# Design review: a nanobody against a Siphonobacter TonB-dependent receptor

The target was a TonB-dependent receptor from unclassified Siphonobacter.

Target sequence, possibly a single domain: MTIEGQLVTRQNQPISDATILIQSGPGAFAEVAALTDANGKFSLSGLNQPGDYQVLVTTTVQQKSFTVHVPATSQTFVL

Starting nanobody, numbered sequentially rather than by an antibody scheme: QVQLQESGGGSVQAGGSLKLSCAASGRTFGIKFMGWFRQAPGQDREFVATIILGTVTLYADSVKGRFTISRDNAKNTGYLQMNSLKPEDTAVYYCAADEGLSASDLRDYSYWGQGTQVTVSS

This is the structural model for those sequences.
């Protein structure tokens, strides 16, 4: 199972080189991470259980957590 | 091509400390992930810790509070400070590095060192 999405500002500008981690959720997932690409896109694969995940996004200036109910459609995270 | 060389392994009594180093050489521009893994005889390689963009750290539960990962970007060198060592920490420790994971798996790094032995006796 995978969480895919894009990280953008409130002005819909992509945010690159942000770190995407699983903060909490069902099952064993602590060994996954992603960085957003130049278009702000990311993909977290290797999730083995459906349920609610807390996804932690870290940039140079802030951290913010998002709740994702897996299986999910592509996400848009707004900072 | 990136090459990684571990150092700082050795033997220590339980409760002791060791500091491992991982020197990166070659085309080190763009390395964003630096991590440590370990493998005990007869077991699968186990994730220990990673440092992402030099600042964001992640640890395996078994080492949280005892191990500290860091990176000196100027020297292209990563470190693993290992405190309160236990016999269960006995393993070959591998440094790994990556520019960006093509999959999200923190065990799937592109560059690997040859390993350094850590032995913790009771």
């Amino acid at each position: 199972m995978t969480i895919e999405g894009q990280l953008v500002t409130r002005q819909n500008q992509p945010i690159s080189d942000a770190t995407i981690l699983i903060q909490s959720g069902p099952g064993a997932f602590a060994e996954v991470a992603a960085l957003t690409d130049a278009n702000g896109k990311f993909s977290l694969s290797g999730l083995n259980q459906p349920g609610d995940y807390q996804v932690l996004v870290t940039t140079t200036v802030q951290q913010k957590s998002f709740t994702v109910h897996v299986p999910a459609t592509s996400q848009t995270f707004v900072l | 091509q990136v090459q990684l060389q571990e150092s700082g392994g050795g033997s220590v009594q339980a409760g002791g400390s060791l500091k491992l180093s991982c020197a990166a050489s070659g085309r080190t521009f763009g390395i964003k992930f630096m991590g440590w893994f370990r493998q005990a005889p007869g077991q699968d390689r186990e994730f220990v810790a990673t440092i992402i963009l030099g600042t964001v750290t992640l640890y395996a539960d078994s080492v949280k509070g005892r191990f500290t990962i860091s990176r000196d970007n100027a020297k292209n060198t990563g470190y693993l400070q290992m405190n309160s060592l236990k016999p269960e920490d006995t393993a070959v420790y591998y440094c790994a590095a990556d520019e960006g994971l093509s999959a999200s798996d923190l065990r799937d790094y592109s560059y690997w060192g040859q390993g350094t032995q850590v032995t913790v006796s009771s």

All structures and outcomes here were computed, not measured, and real binding may differ.

## CDR3 and binder position 33

Introducing F33Y/L101S/S104A/L106V into the binder lowered its predicted affinity. In the starting design, binder F33 lay against target L35, while S104 and L106 made backbone hydrogen bonds to target A33 and E31. Alanine removed a hydroxyl that probably bonded to the backbone of target S43 and S45, but the variant could not be placed reliably, and no single change could be blamed.

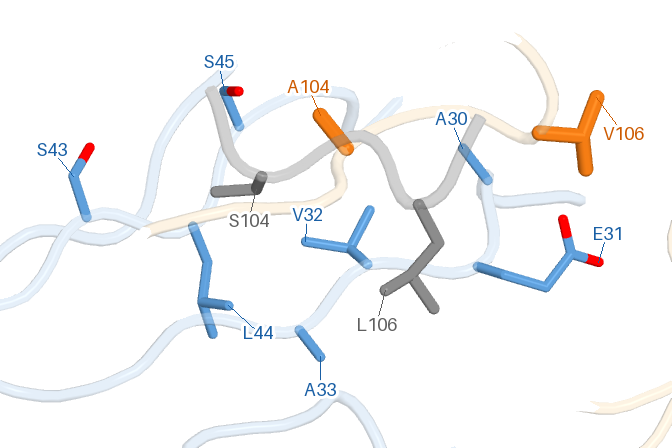
S104A/L106V near target E31, A33, S43 and S45, with old side chains gray, new ones orange and target residues blue. Only one of the repeated predictions is pictured each time, with dashes for its possible hydrogen bonds; some don't hold up in repeat predictions, and the text doesn't count them.

For F33V alone, the predicted binding verdict was much worse. The phenylalanine had covered target L35, and with valine no dependable binding mode emerged. The shorter side chain may have been unable to reach that hydrophobic surface.

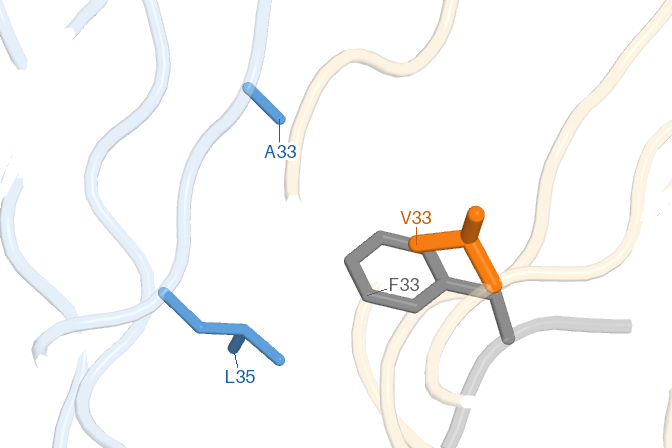
F33V beside target A33 and L35.

As a result of D105S/L106V, a great deal of predicted affinity was gained, and this variant became the parent, the design on which further steps were built. Binder position 105 still only grazed target E31, while position 106 gave up its backbone bond to E31 and its packing along E31 to A33. Elsewhere, binder L101 gained a backbone bond to target L35 and contact with D37, binder L58 met target L21, and binder K32 lost its salt bridge to target D17. The benefit probably came from CDR3 settling differently along the target.

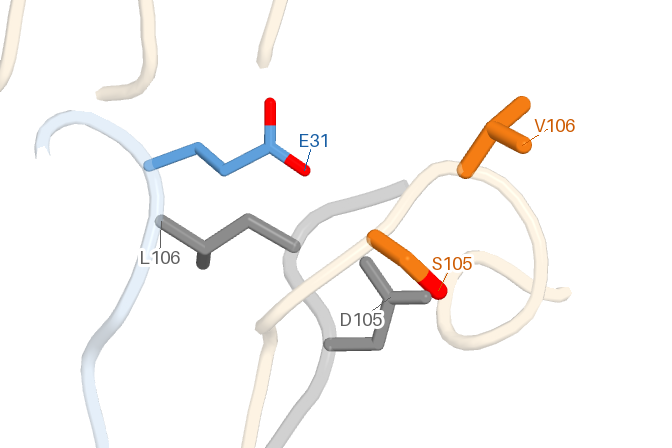
D105S/L106V near target E31, with the old binder laid onto the new pose.

The A103V variant's modelled grip was tighter than before, and it became the parent. Binder A103 already held the backbone bond to target A33 that S104 had originally made. Valine kept it and added side-chain contact with A33. Its branched shape favors an extended backbone, which may also have suited this strand-like pairing.

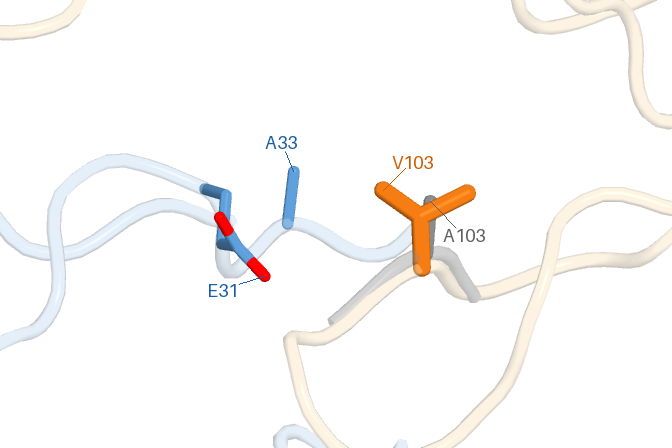
A103V beside target E31 and A33.

## CDR2 and the face around target T19 and L21

Introducing L58W sharply lowered the binder's predicted affinity. Tryptophan touched target L21 and E31 just as leucine had, so the contacts alone did not explain the loss. The indole may have been too bulky to sit there comfortably.

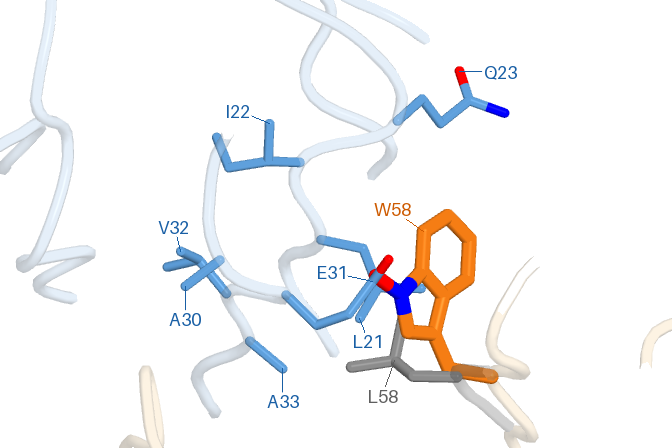
L58W among target L21, Q23, A30 and E31.

The computed verdict on L58I/L101R was steady binding, and the parent was retained. Isoleucine preserved the contacts with target L21 and E31. Arginine kept the backbone bond to target L35 and added a salt bridge to D17 and a hydrogen bond to the T36 backbone. Binder F33 also reached target A33, and binder S105 bonded to the backbone of target G46, yet these additions brought no clear advantage.

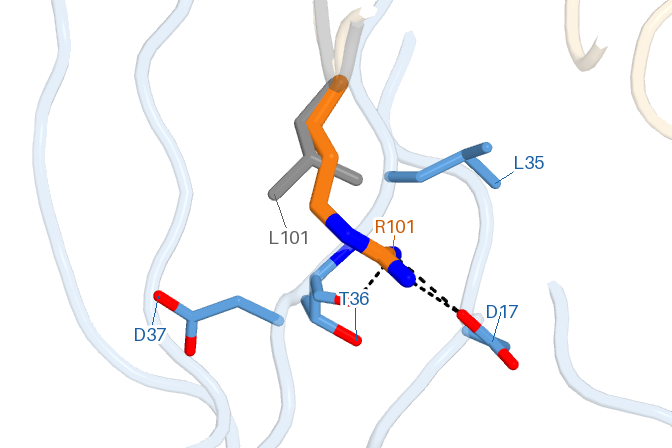
L101R with target D17, L35, T36 and D37.

With F33R/L53V/V56Q/V106T, much predicted affinity was lost. In the parent, binder F33 and L53 rested on target L35, V56 on target T19 and T58, and V106 on target G46. The variant had no trustworthy placement. Making several nonpolar contact residues polar or charged plausibly undermined the interface, although their effects could not be separated.

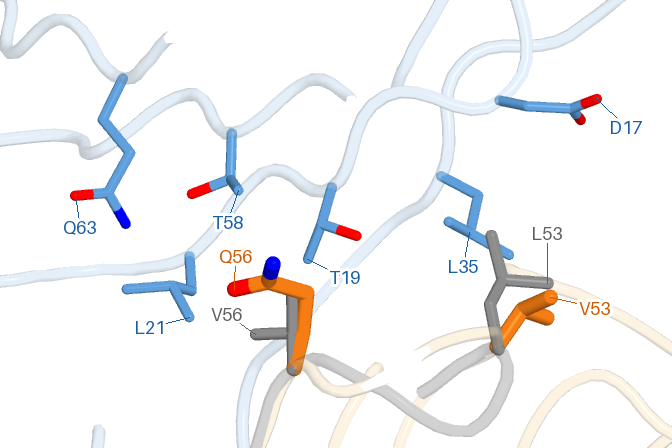
L53V/V56Q near target T19, L35 and T58, with the variant laid onto the parent's pose.

## CDR3 along target E31 to D37

The K32R/S104H/S105R/V106I variant's predicted grip was far looser than the parent's. Binder R32 stayed against target L35, and H104 turned serine's marginal contacts into packing with target V32, S45 and G46, plus a hydrogen bond to S45. However, binder R105 largely withdrew from target E31, and I106 lost target G46. Closer contact at one position apparently did not offset the other changes.

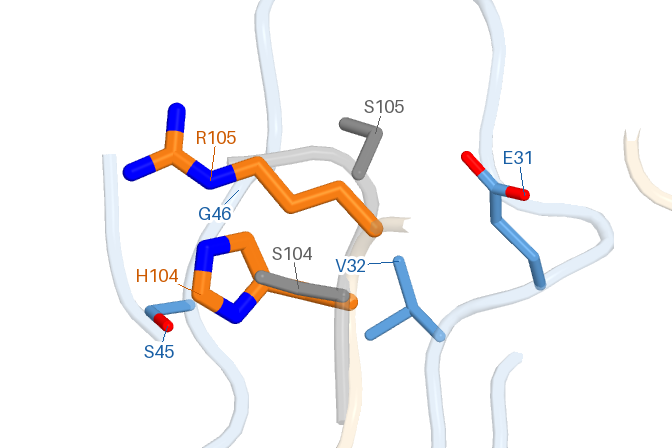
S104H/S105R near target E31, V32, S45 and G46.

Introducing L101R/V103F greatly lowered expected affinity. Binder R101 formed a salt bridge with target D17, but the backbone bonds from positions 101 and 103 to target L35 and A33 disappeared, as did binder S102's contact with target A34. Since arginine had been tolerated alongside L58I, the likelier cause was F103, which found no stable partner.

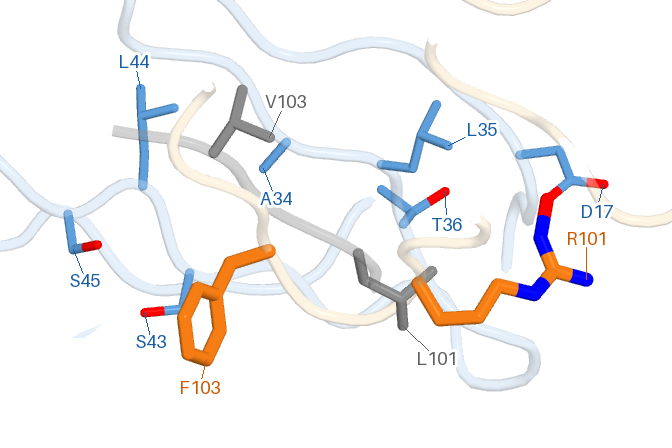
L101R/V103F near target D17, A34, L35 and L44.

## CDR2 and its neighboring loops

For Y59R, the predicted verdict was essentially unchanged binding, and the change was not carried forward. Both tyrosine and arginine merely brushed target A30, suggesting a peripheral position where side-chain chemistry mattered little.

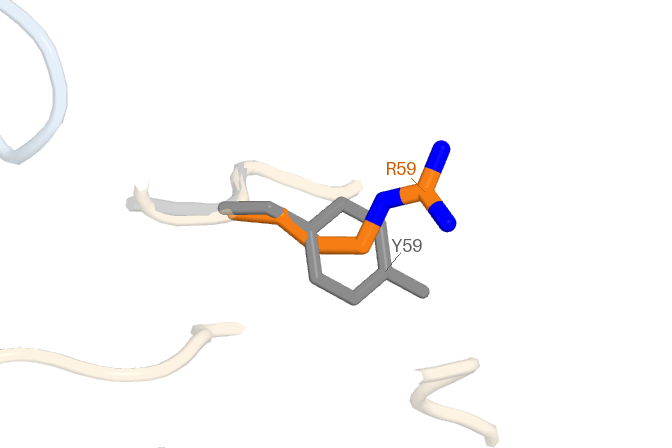
Y59R, with no target residue close enough to be drawn.

As a result of K32A/I52L/L53F/V103W, predicted affinity fell steeply. Binder K32, I52 and L53 had all surrounded target L35, with I52 also touching T19, while binder V103 had paired with target A33. No reliable complex was obtained. Either reshaping the cluster around L35 or crowding the backbone pairing with tryptophan could have been responsible.

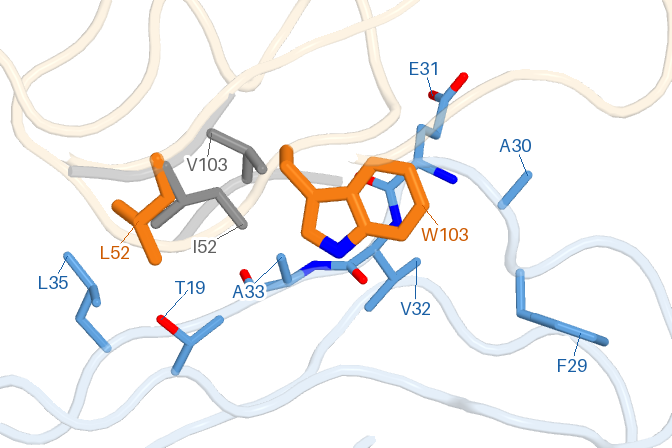
I52L/V103W near target T19, A33 and L35, with the variant laid onto the parent's pose.

## Around target A33, A34 and L35

The F33Y/V56H/S102F/V106Q variant's modelled hold was much looser than before. Binder F102 extended serine's contact with target A34 to A33, L44 and S45, and binder Y33 remained on target L35. Binder H56 exchanged target T58 for L21, while Q106 left target G46 and only skimmed E31. These contacts offered no clear explanation for so large a loss.

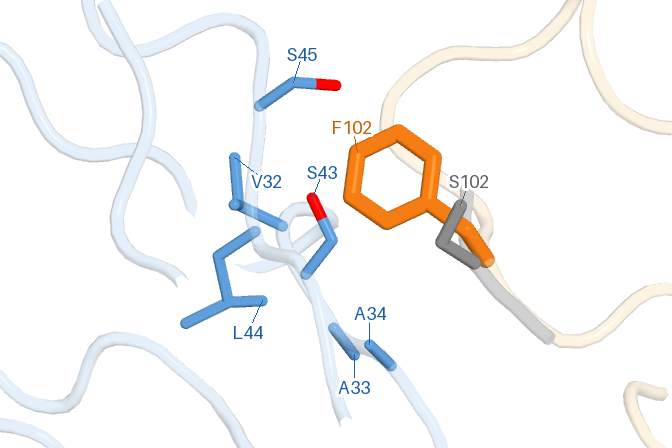
S102F among target A33, A34, L44 and S45.

Introducing S102F/V103P cut predicted affinity severely. The binder shifted: F102 lost steady contact, and P103 moved from target A33 to D37, K41 and S43. Binder L101 lost target L35 and D37, while K32 regained its salt bridge to target D17. Proline lacks a backbone amide hydrogen and may have broken the original pairing, though it was not tested alone.

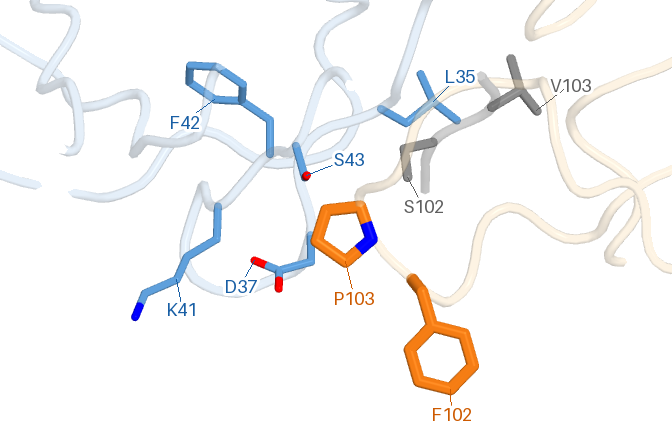
S102F/V103P near target D37, K41 and S43, with the old binder laid onto the new pose.

The computed verdict on F33Y alone was much weaker binding. Tyrosine kept the contact with target L35 and added a hydrogen bond to its backbone. Binder L101 lost its own bond to that backbone and its contact with target D37, S102 lost target A34, and the salt bridge from binder K32 to target D17 returned. The added hydroxyl seems to have competed with CDR3 for the edge of the target strand.

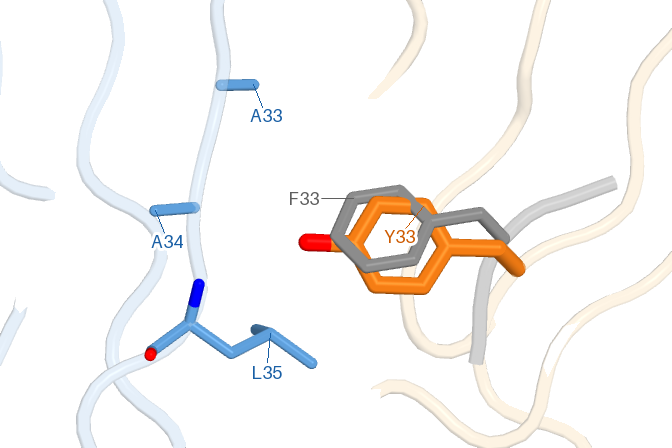
F33Y beside target A33, A34 and L35.

## The flanks at target E31 and D17

Following L58F/L101V/V103L/S105K, a large amount of expected affinity was lost. In the parent, binder L58 and S105 had both met target E31, and L101 and V103 had supplied the backbone pairing. The variant's position was too uncertain to interpret. An aromatic residue at binder position 58 recalled L58W, but any of the changes could have contributed.

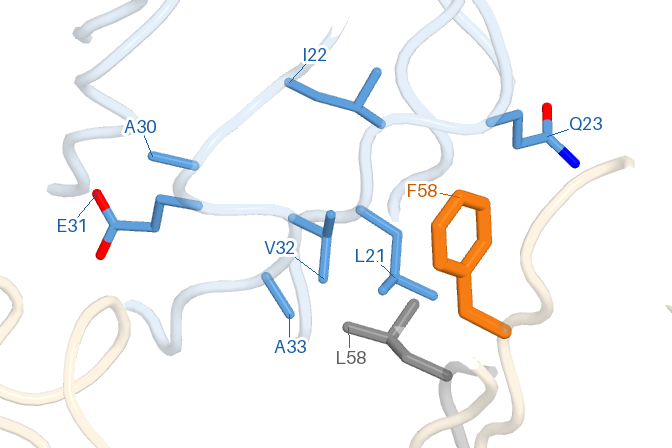
L58F among target L21, Q23, A30 and E31.

The S105D/V106T variant's predicted grip was about as tight as before, so the parent stayed. Binder D105 had only faint contact with target E31 and T106 lost target G46, while binder F33 picked up target A33. That aspartate could return without clear cost suggested the earlier D105S/L106V gain owed more to replacing L106.

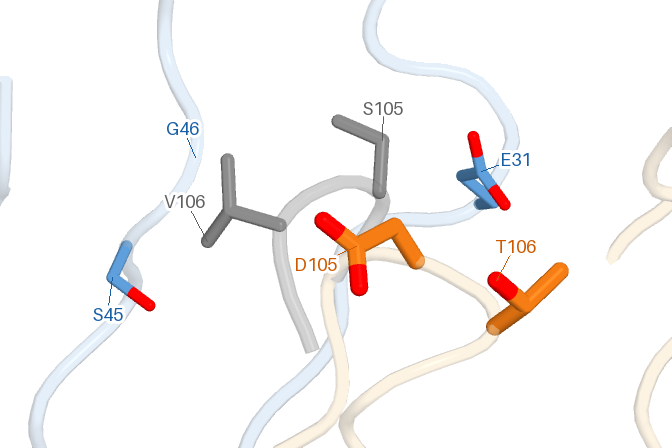
S105D/V106T near target E31, S45 and G46.

Introducing F29D/L58I/L101R/V106Y raised predicted affinity, and all four changes were kept. Binder R101 retained the backbone bond to target L35, formed the D17 salt bridge, and both bonded to and lay against T36. Binder I58 maintained leucine's contacts, and F33 reached target A33. Binder position 29 had no steady contact before or after, and Y106 traded target G46 for a glancing touch on E31. Because L58I/L101R alone had been neutral, F29D, V106Y or both presumably mattered, though their contacts did not show why.

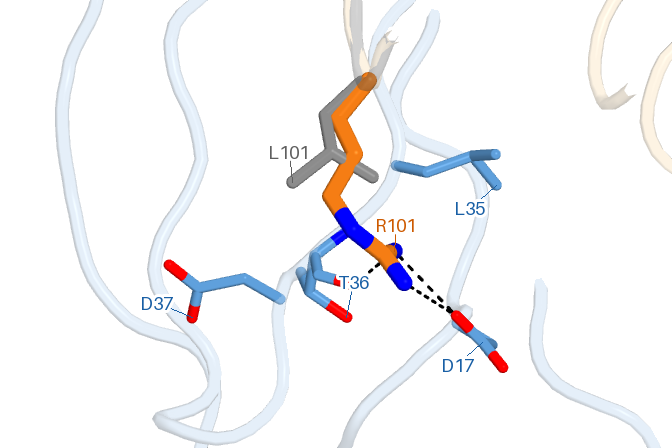
L101R with target D17, L35, T36 and D37.

## The interface as a whole

The best design carried F29D/L58I/L101R/A103V/D105S/L106Y relative to the start and was predicted to bind far better.

Its sequence: QVQLQESGGGSVQAGGSLKLSCAASGRTDGIKFMGWFRQAPGQDREFVATIILGTVTIYADSVKGRFTISRDNAKNTGYLQMNSLKPEDTAVYYCAADEGRSVSSYRDYSYWGQGTQVTVSS

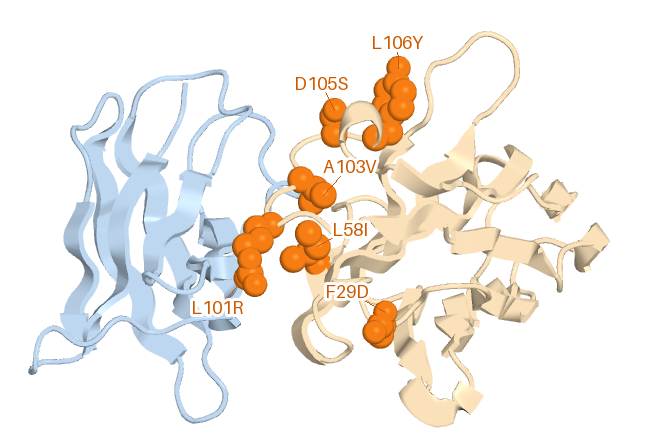
The whole final complex, target pale blue and binder pale orange, with side chains that differ from the start as orange spheres.

The predictions favored a CDR3 paired with the target strand, with backbone bonds from binder position 101 to target L35 and from 103 to target A33. Valine outperformed alanine at 103. Leucine or arginine served at 101, with arginine also reaching target D17, and a small serine at 102 sat against target A34.

Around that pairing, the predictions favored nonpolar packing: binder F33, I52 and L53, together with K32, around target L35; binder V56 against target T19 and T58; binder F47 against target A30 and E31; and leucine or isoleucine at binder position 58 against target L21. Binder positions 59, 105 and 106 tolerated some variety.

The clearest things to avoid in the binder were valine or tyrosine at 33 and tryptophan at 58. Larger residues or proline at 103, and phenylalanine at 102, appeared only in much poorer variants, though always with other changes. An added salt bridge or hydrogen bond never made up for losing the CDR3 backbone pairing in these predictions.